Biochemist: The target's chain ends in a cysteine, which shares the site with two loop phenylalanines. The protein is a dinitrogenase iron-molybdenum cofactor biosynthesis domain-containing protein, and the binder is an 84-residue minibinder.

Target: MIEKYSFGAIVIDGKEYNYDVEVRWTGEILKWQRKEGHVVDIEDVERAVEQNPDTIIIGTGAFGVCKVKKDCQEFIEKKGIKLVIDNTEKAIKIFNDLLQKLAKEEQEGKIIGLFHLTC

Starting binder: QKLYIMPGGLIVNEKELKILITFGDTLAYLLKEKDFDGAKRMIKGLRKAAKNDKDPSVRKQSRYFLRVMEKIPELKSVFEELAQ

Co-folded model of the target and the binder:
């Protein structure tokens, strides 16, 4: 569960992160780096795709300025992975809502959130 | 705590300077790519942050950076569109 988000900061399981994060359904939290700071390309999502998730949720920054390239979107979708893209505040709400729904319905789901925390 | 003096006399600490550098890097990218739709989103986001962000430092720096952007000739038409 993601507890809090503000510009440049995210709190997960009682710990604050001040860098972009990959958050996995396993509870694993990794630093998320991109080749270009304002773009999400295929190479920036390969690590997440290799985990074979059901859903990838991408937060494009506080102002929604970061762009997920079209070919990157197609790459993810061709793998059969559901893709959600929104500004980071909304993306976090979707991530938490989906986790809560799966837990309440006692369903398994493999969700990865990729969150850009600034603009 | 170390303090920095910005153009126009604004005094900021290290946290606030990092916020401004992030805004500056983003704007530089948008101008380089001529991404004026992105610039519109950035202006709208900064306006919202200036009013509503929980962090006073983000509110203050958002207000300051909007004034910086208003002086950039390449963005004049973007601000004019948003005023309509």
């Amino acid at each position: 569960m993601i507890e809090k988000y503000s510009f440049g900061a995210i709190v997960i399981d009682g710990k604050e992160y001040n860098y972009d994060v990959e958050v996995r359904w396993t509870g694993e939290i990794l630093k998320w780096q991109r080749k270009e700071g304002h773009v999400v390309d295929i190479e920036d999502v390969e690590r997440a795709v290799e985990q074979n998730p059901d859903t990838i949720i991408i937060g494009t920054g506080a102002f929604g300025v970061c762009k997920v390239k079209k070919d990157c979107q197609e790459f993810i979708e061709k793998k059969g992975i559901k893709l959600v893209i929104d500004n980071t505040e909304k993306a976090i709400k979707i991530f938490n809502d989906l986790l809560q729904k799966l837990a309440k319905e006692e369903q398994e789901g493999k969700i990865i959130g990729l969150f850009h925390l600034t603009c | 705590q170390k303090l920095y003096i910005m153009p126009g006399g604004l005094i900021v600490n290290e946290k606030e300077l990092k916020i401004l550098i992030t805004f500056g890097d983003t704007l530089a990218y948008l101008l380089k790519e001529k991404d004026f739709d992105g610039a519109k989103r950035m202006i709208k986001g900064l306006r919202k942050a200036a009013k509503n962000d929980k962090d006073p430092s983000v509110r203050k720096q958002s207000r300051y950076f909007l004034r910086v952007m208003e002086k950039i000739p390449e963005l004049k038409s973007v601000f004019e569109e948003l005023a309509q």

Structural biologist: All structures and binding outcomes here are computational estimates, and none has been measured.

Biochemist: The first variant makes two replacements in the binder's second helix, G38W and L46W. G38 grazes the target's V65, and L46 rests on its F63.

Structural biologist: Predicted binding is greatly reduced from the start, and no reliable pose emerges. Tryptophan may be too bulky at one or both positions.

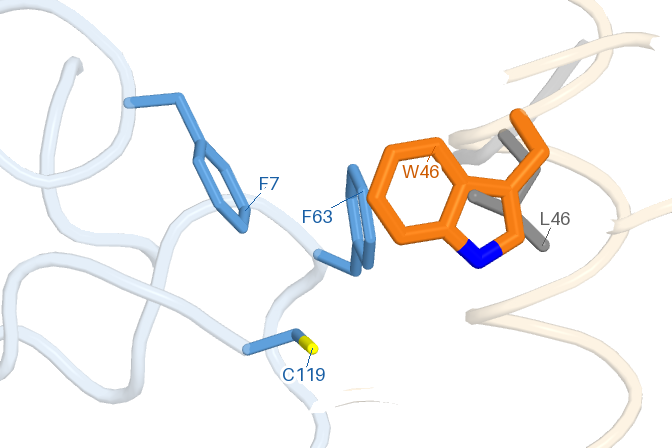
L46W, laid onto the earlier pose, near target F7, F63 and C119, with the old side chain gray, the new one orange and target residues blue. These views use one predicted model apiece and draw its polar contacts as dashes; the text counts only contacts that most of the models share.

Biochemist: What about V58I, in the third helix? The valine contacts the target's F7.

Structural biologist: Predicted binding is essentially unchanged. Isoleucine meets the same ring, apparently gaining nothing from its extra carbon. The starting design stays.

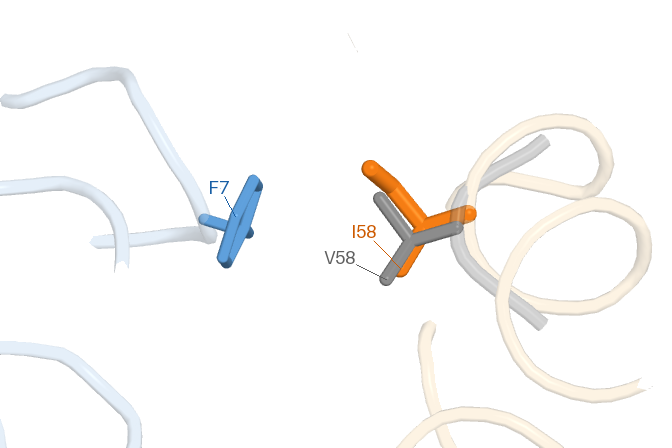
V58I beside target F7.

Biochemist: And A39L with K48R? Neither second-helix residue has a steady target contact.

Structural biologist: Predicted affinity increases, making this the best design so far. L39 still has no steady partner, but R48 hydrogen-bonds to the target's A62 backbone, and binder D53 to its F7 backbone. Arginine's branched donor group may help, though neither replacement is isolated.

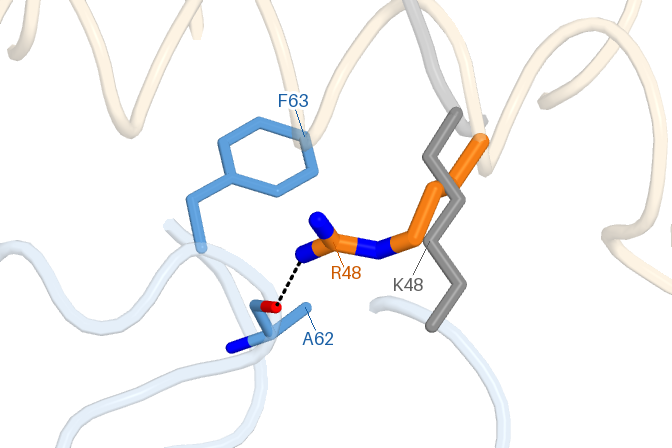
K48R near target A62 and F63.

Biochemist: Suppose G45I joins R48K in that helix. G45 brushes the target's F63, and R48 holds that bond to A62.

Structural biologist: The variant scores far below the best design so far, with no dependable pose. Lysine 48 is compatible with a pose in the starting design, so I suspect isoleucine crowds F63, but the pair leaves that unproven.

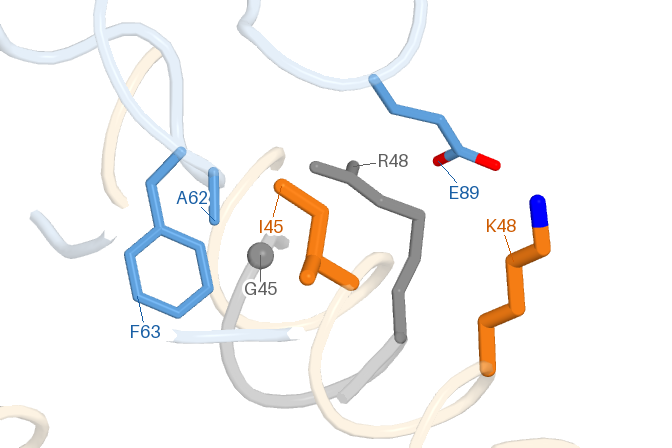
G45I and R48K near target A62, F63 and E89.

Biochemist: In the first helix, F23 lies against the target's F7, F63 and C119. What does F23V do?

Structural biologist: It is predicted to bind more weakly. Valine reaches F7 and C119 but not F63, and the binder's R48 and D53 hydrogen bonds disappear. Spanning all three probably takes a large nonpolar side chain.

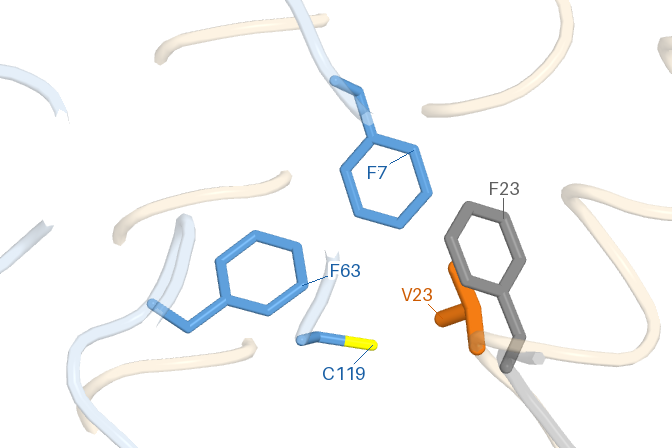
F23V among target F7, F63 and C119.

Biochemist: One turn along, T26 hydrogen-bonds to the target's H38 and touches its V65 and C119. How does T26V fare?

Structural biologist: Predicted affinity decreases. Valine contacts all three but cannot make the hydrogen bond. Since the shapes are so similar, the hydroxyl likely matters.

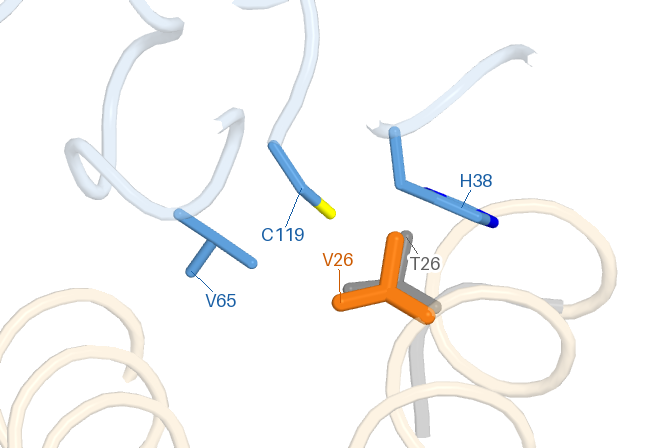
T26V with target H38, V65 and C119.

Biochemist: Take T22V with V58W. T22, in the first helix, sits on the target's T118, and V58 on its F7.

Structural biologist: Predicted binding is reduced. V22 meets the target's C119 instead, W58 stays on F7, and the binder's R48 and D53 hydrogen bonds are lost. The large indole might disturb the fit, though either replacement could contribute.

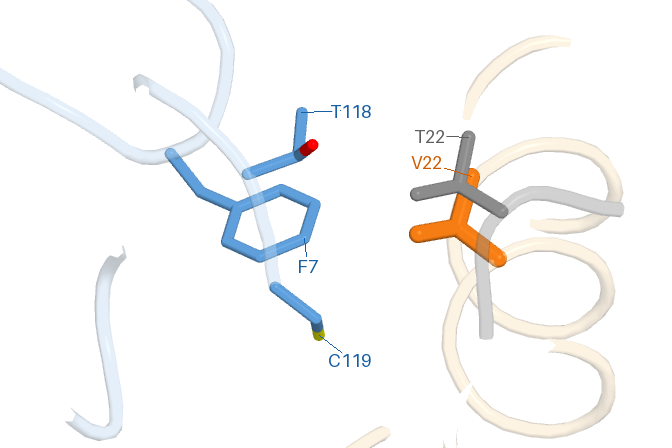
T22V near target F7, T118 and C119.

Biochemist: D53, in a binder loop, hydrogen-bonds to the target's F7 backbone. What happens with D53L?

Structural biologist: The variant scores about level with the best design so far and is not kept. Leucine finds no lasting contact, suggesting that the bond is dispensable.

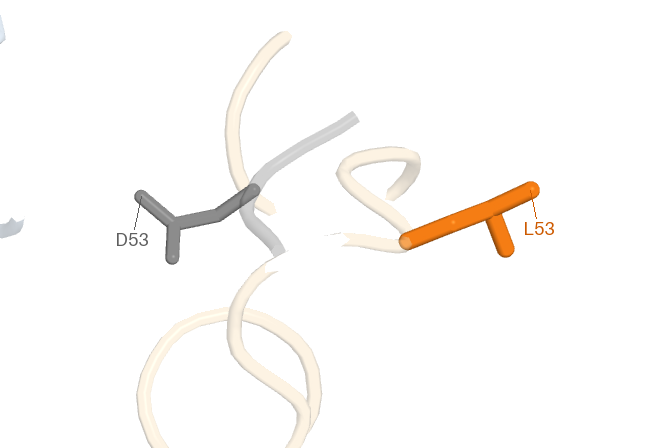
D53L, with the old binder laid onto the new pose and no target residue near enough to draw.

Biochemist: And R41K, in the second helix? The arginine hydrogen-bonds to the target's G64 backbone.

Structural biologist: This is predicted to bind more tightly and becomes the best design so far. Lysine only skims the target's F63, G64 and V65, and binder T26 loses its V65 contact, so the contacts do not explain the gain.

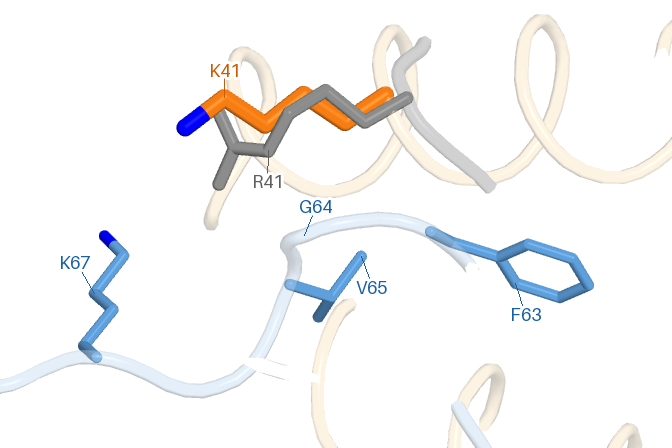
R41K near target F63, G64, V65 and K67.

Biochemist: What of T22V with D25S, both in the first helix? T22 touches the target's T118, while D25 grazes its H38.

Structural biologist: Predicted affinity hardly moves, so neither is adopted. Both positions keep their partners, although the binder's R48 and D53 hydrogen bonds and its M42 contact with the target's F63 drop out. Valine at 22 seems tolerable here.

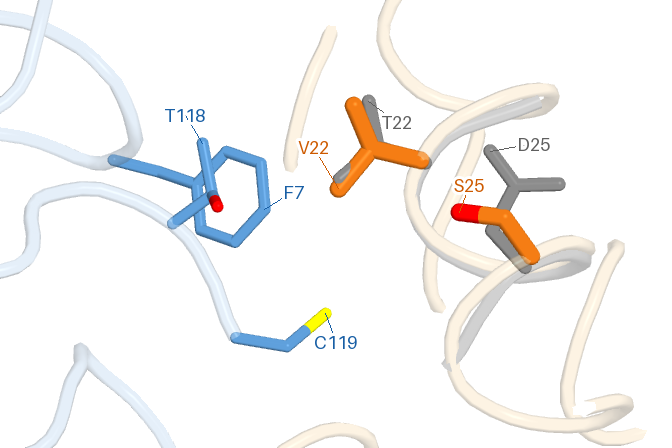
T22V and D25S, with target F7, T118 and C119.

Biochemist: Consider D35Y with K41T. D35, in a binder loop, forms a salt bridge with the target's K67, and K41 lightly touches its F63, G64 and V65.

Structural biologist: That scores below the best design so far. T41 settles on V65, but Y35 has no steady contact. Losing the charge pair is a plausible cause, although K41T may share responsibility.

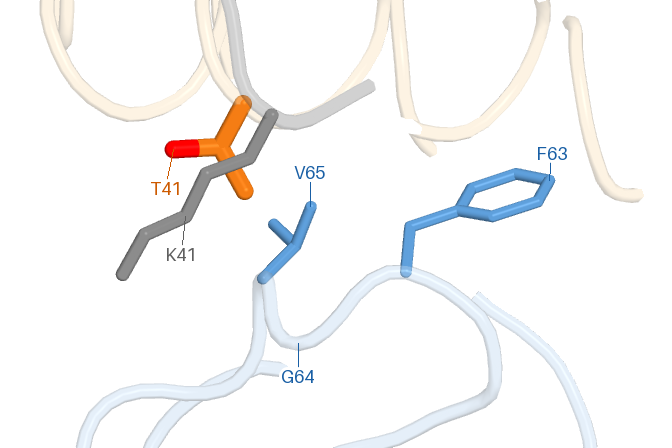
K41T near target F63, G64 and V65.

Biochemist: How about D53V, at the loop residue bonded to the target's F7 backbone?

Structural biologist: Predicted binding is about the same, and aspartate stays. Like leucine, valine makes no steady contact, so an aliphatic side chain seems to offer nothing here.

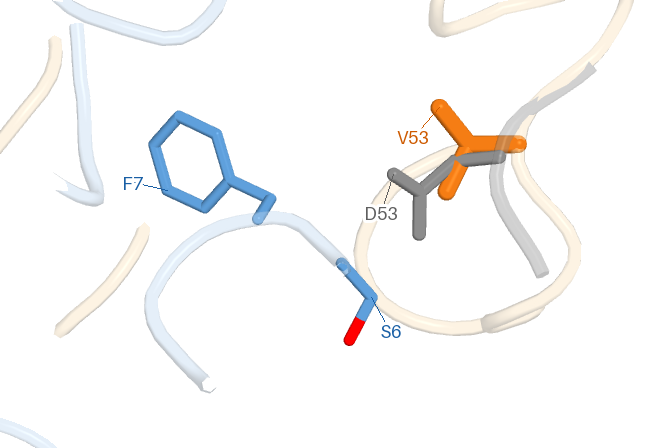
D53V near target S6 and F7.

Biochemist: F23H puts a different ring where phenylalanine meets the target's F7, F63 and C119. What follows?

Structural biologist: Predicted affinity decreases sharply, even though histidine touches all three. Burying a polar ring in this greasy patch is probably costly. Together with valine, it suggests that both size and hydrophobicity count.

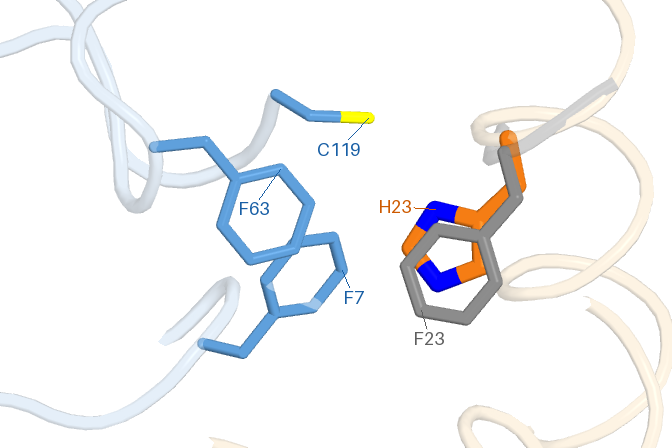
F23H among target F7, F63 and C119.

Biochemist: And T26D? The threonine now lies against the target's H38 and C119.

Structural biologist: It is predicted to bind far more weakly, with no trustworthy pose. Aspartate may bury a charge, possibly near the carboxylate ending the target's chain.

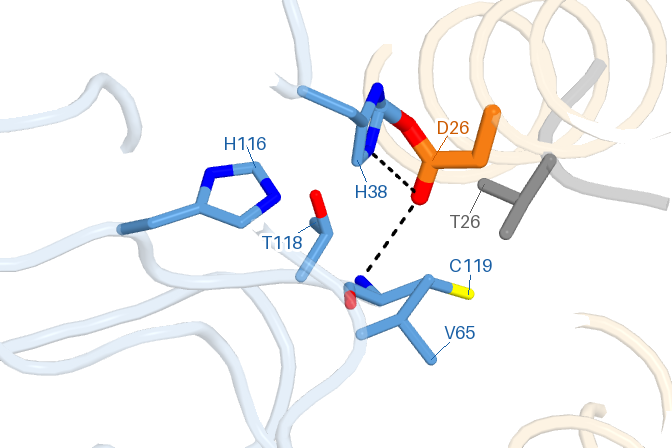
T26D near target H38, V65, H116, T118 and C119.

Biochemist: What does L46T do, where leucine rests on the target's F63?

Structural biologist: Predicted binding is roughly unchanged, and leucine is retained. Threonine scarcely reaches F63, but binder A49 now contacts that ring, perhaps compensating.

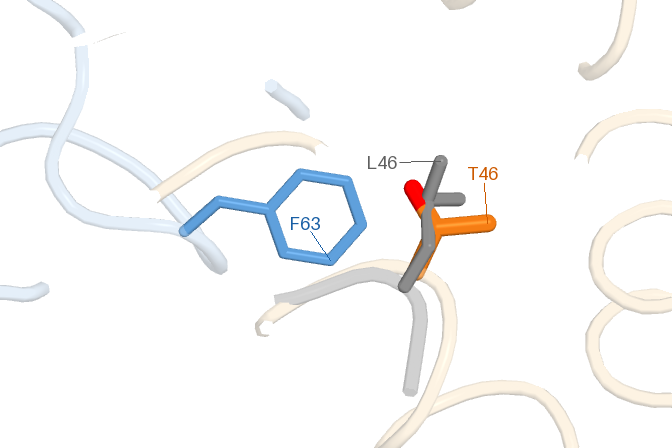
L46T beside target F63.

Biochemist: Take T26F with Y29Q, in the first helix. Both old residues contact the target's H38, and T26 also its C119.

Structural biologist: Predicted binding is greatly reduced, and the pose shifts. F26 spreads across the target's G37, H38, V65, H116 and C119, while Q29 hydrogen-bonds to the G37 and H38 backbone. However, binder F23 and M42 lose the target's F63. The new ring may lever the helix out of place, though Y29Q could contribute.

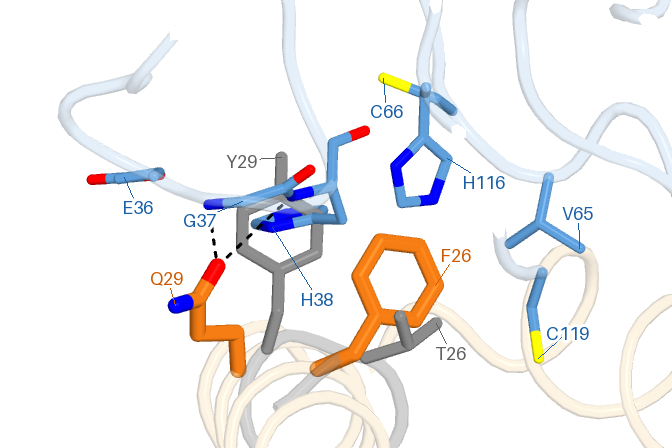
T26F and Y29Q, with the old binder laid onto the new pose, near target E36, G37, H38, V65, C66, H116 and C119.

Biochemist: And T22I with D53Y? T22 sits on the target's T118, and D53 bonds to its F7 backbone.

Structural biologist: Predicted binding is improved, and both are kept. I22 touches F7 as well as T118, while Y53 keeps the backbone bond and adds packing against F7. Binder K54 gains a hydrogen bond to the target's Y5 backbone, and A49 meets its F63, though the R48 bond and M42 contact go. Fuller enclosure of F7 may explain the gain, but neither replacement can take sole credit.

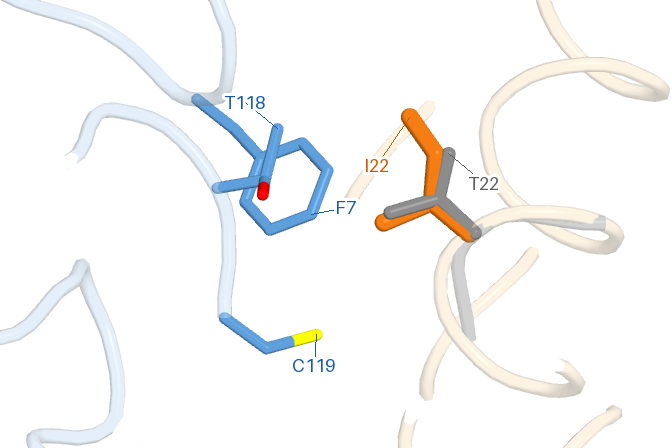
T22I near target F7, T118 and C119.

Biochemist: Which design is best overall?

Structural biologist: That one, carrying T22I, A39L, R41K, K48R and D53Y. It scores far above the start, with a confidently predicted interface.

Final binder: QKLYIMPGGLIVNEKELKILIIFGDTLAYLLKEKDFDGLKKMIKGLRRAAKNYKDPSVRKQSRYFLRVMEKIPELKSVFEELAQ

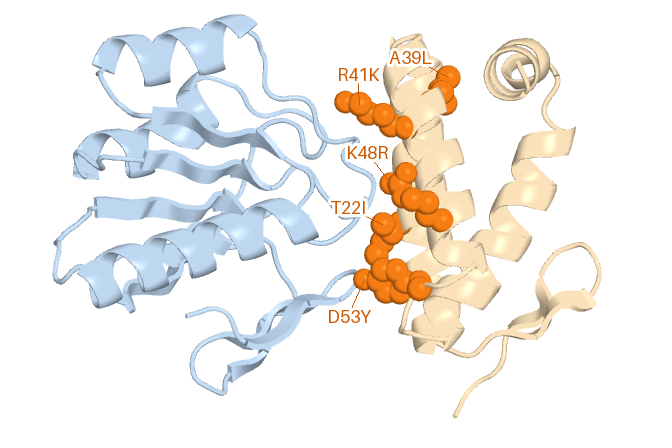
The final complex, with the target pale blue, the binder pale orange and side chains that differ from the start as orange spheres.

Biochemist: So what does this target want from a binder?

Structural biologist: The predictions favor nonpolar cover for its two phenylalanines. Binder F23 spans the target's F7, F63 and C119, and should stay large and hydrophobic. I22, Y53 and V58 surround F7, while A49 and the more forgiving L46 meet F63.

Beside the target's H38 and C119, they favor small, neutral, hydroxyl-bearing T26, with binder Y29 on the target's E36 and H38, and L30 on its V65. Around the rim, they favor an acidic residue at 35 facing the target's K67, and lysine over arginine at 41. Binder K54 supplies a hydrogen bond to the target's Y5 backbone.

They disfavor a small or polar residue at 23, and valine or aspartate at 26. Bulk at 26, at glycines 38 and 45, or as tryptophan at 46 or 58 also looks risky, though that evidence comes only from paired replacements.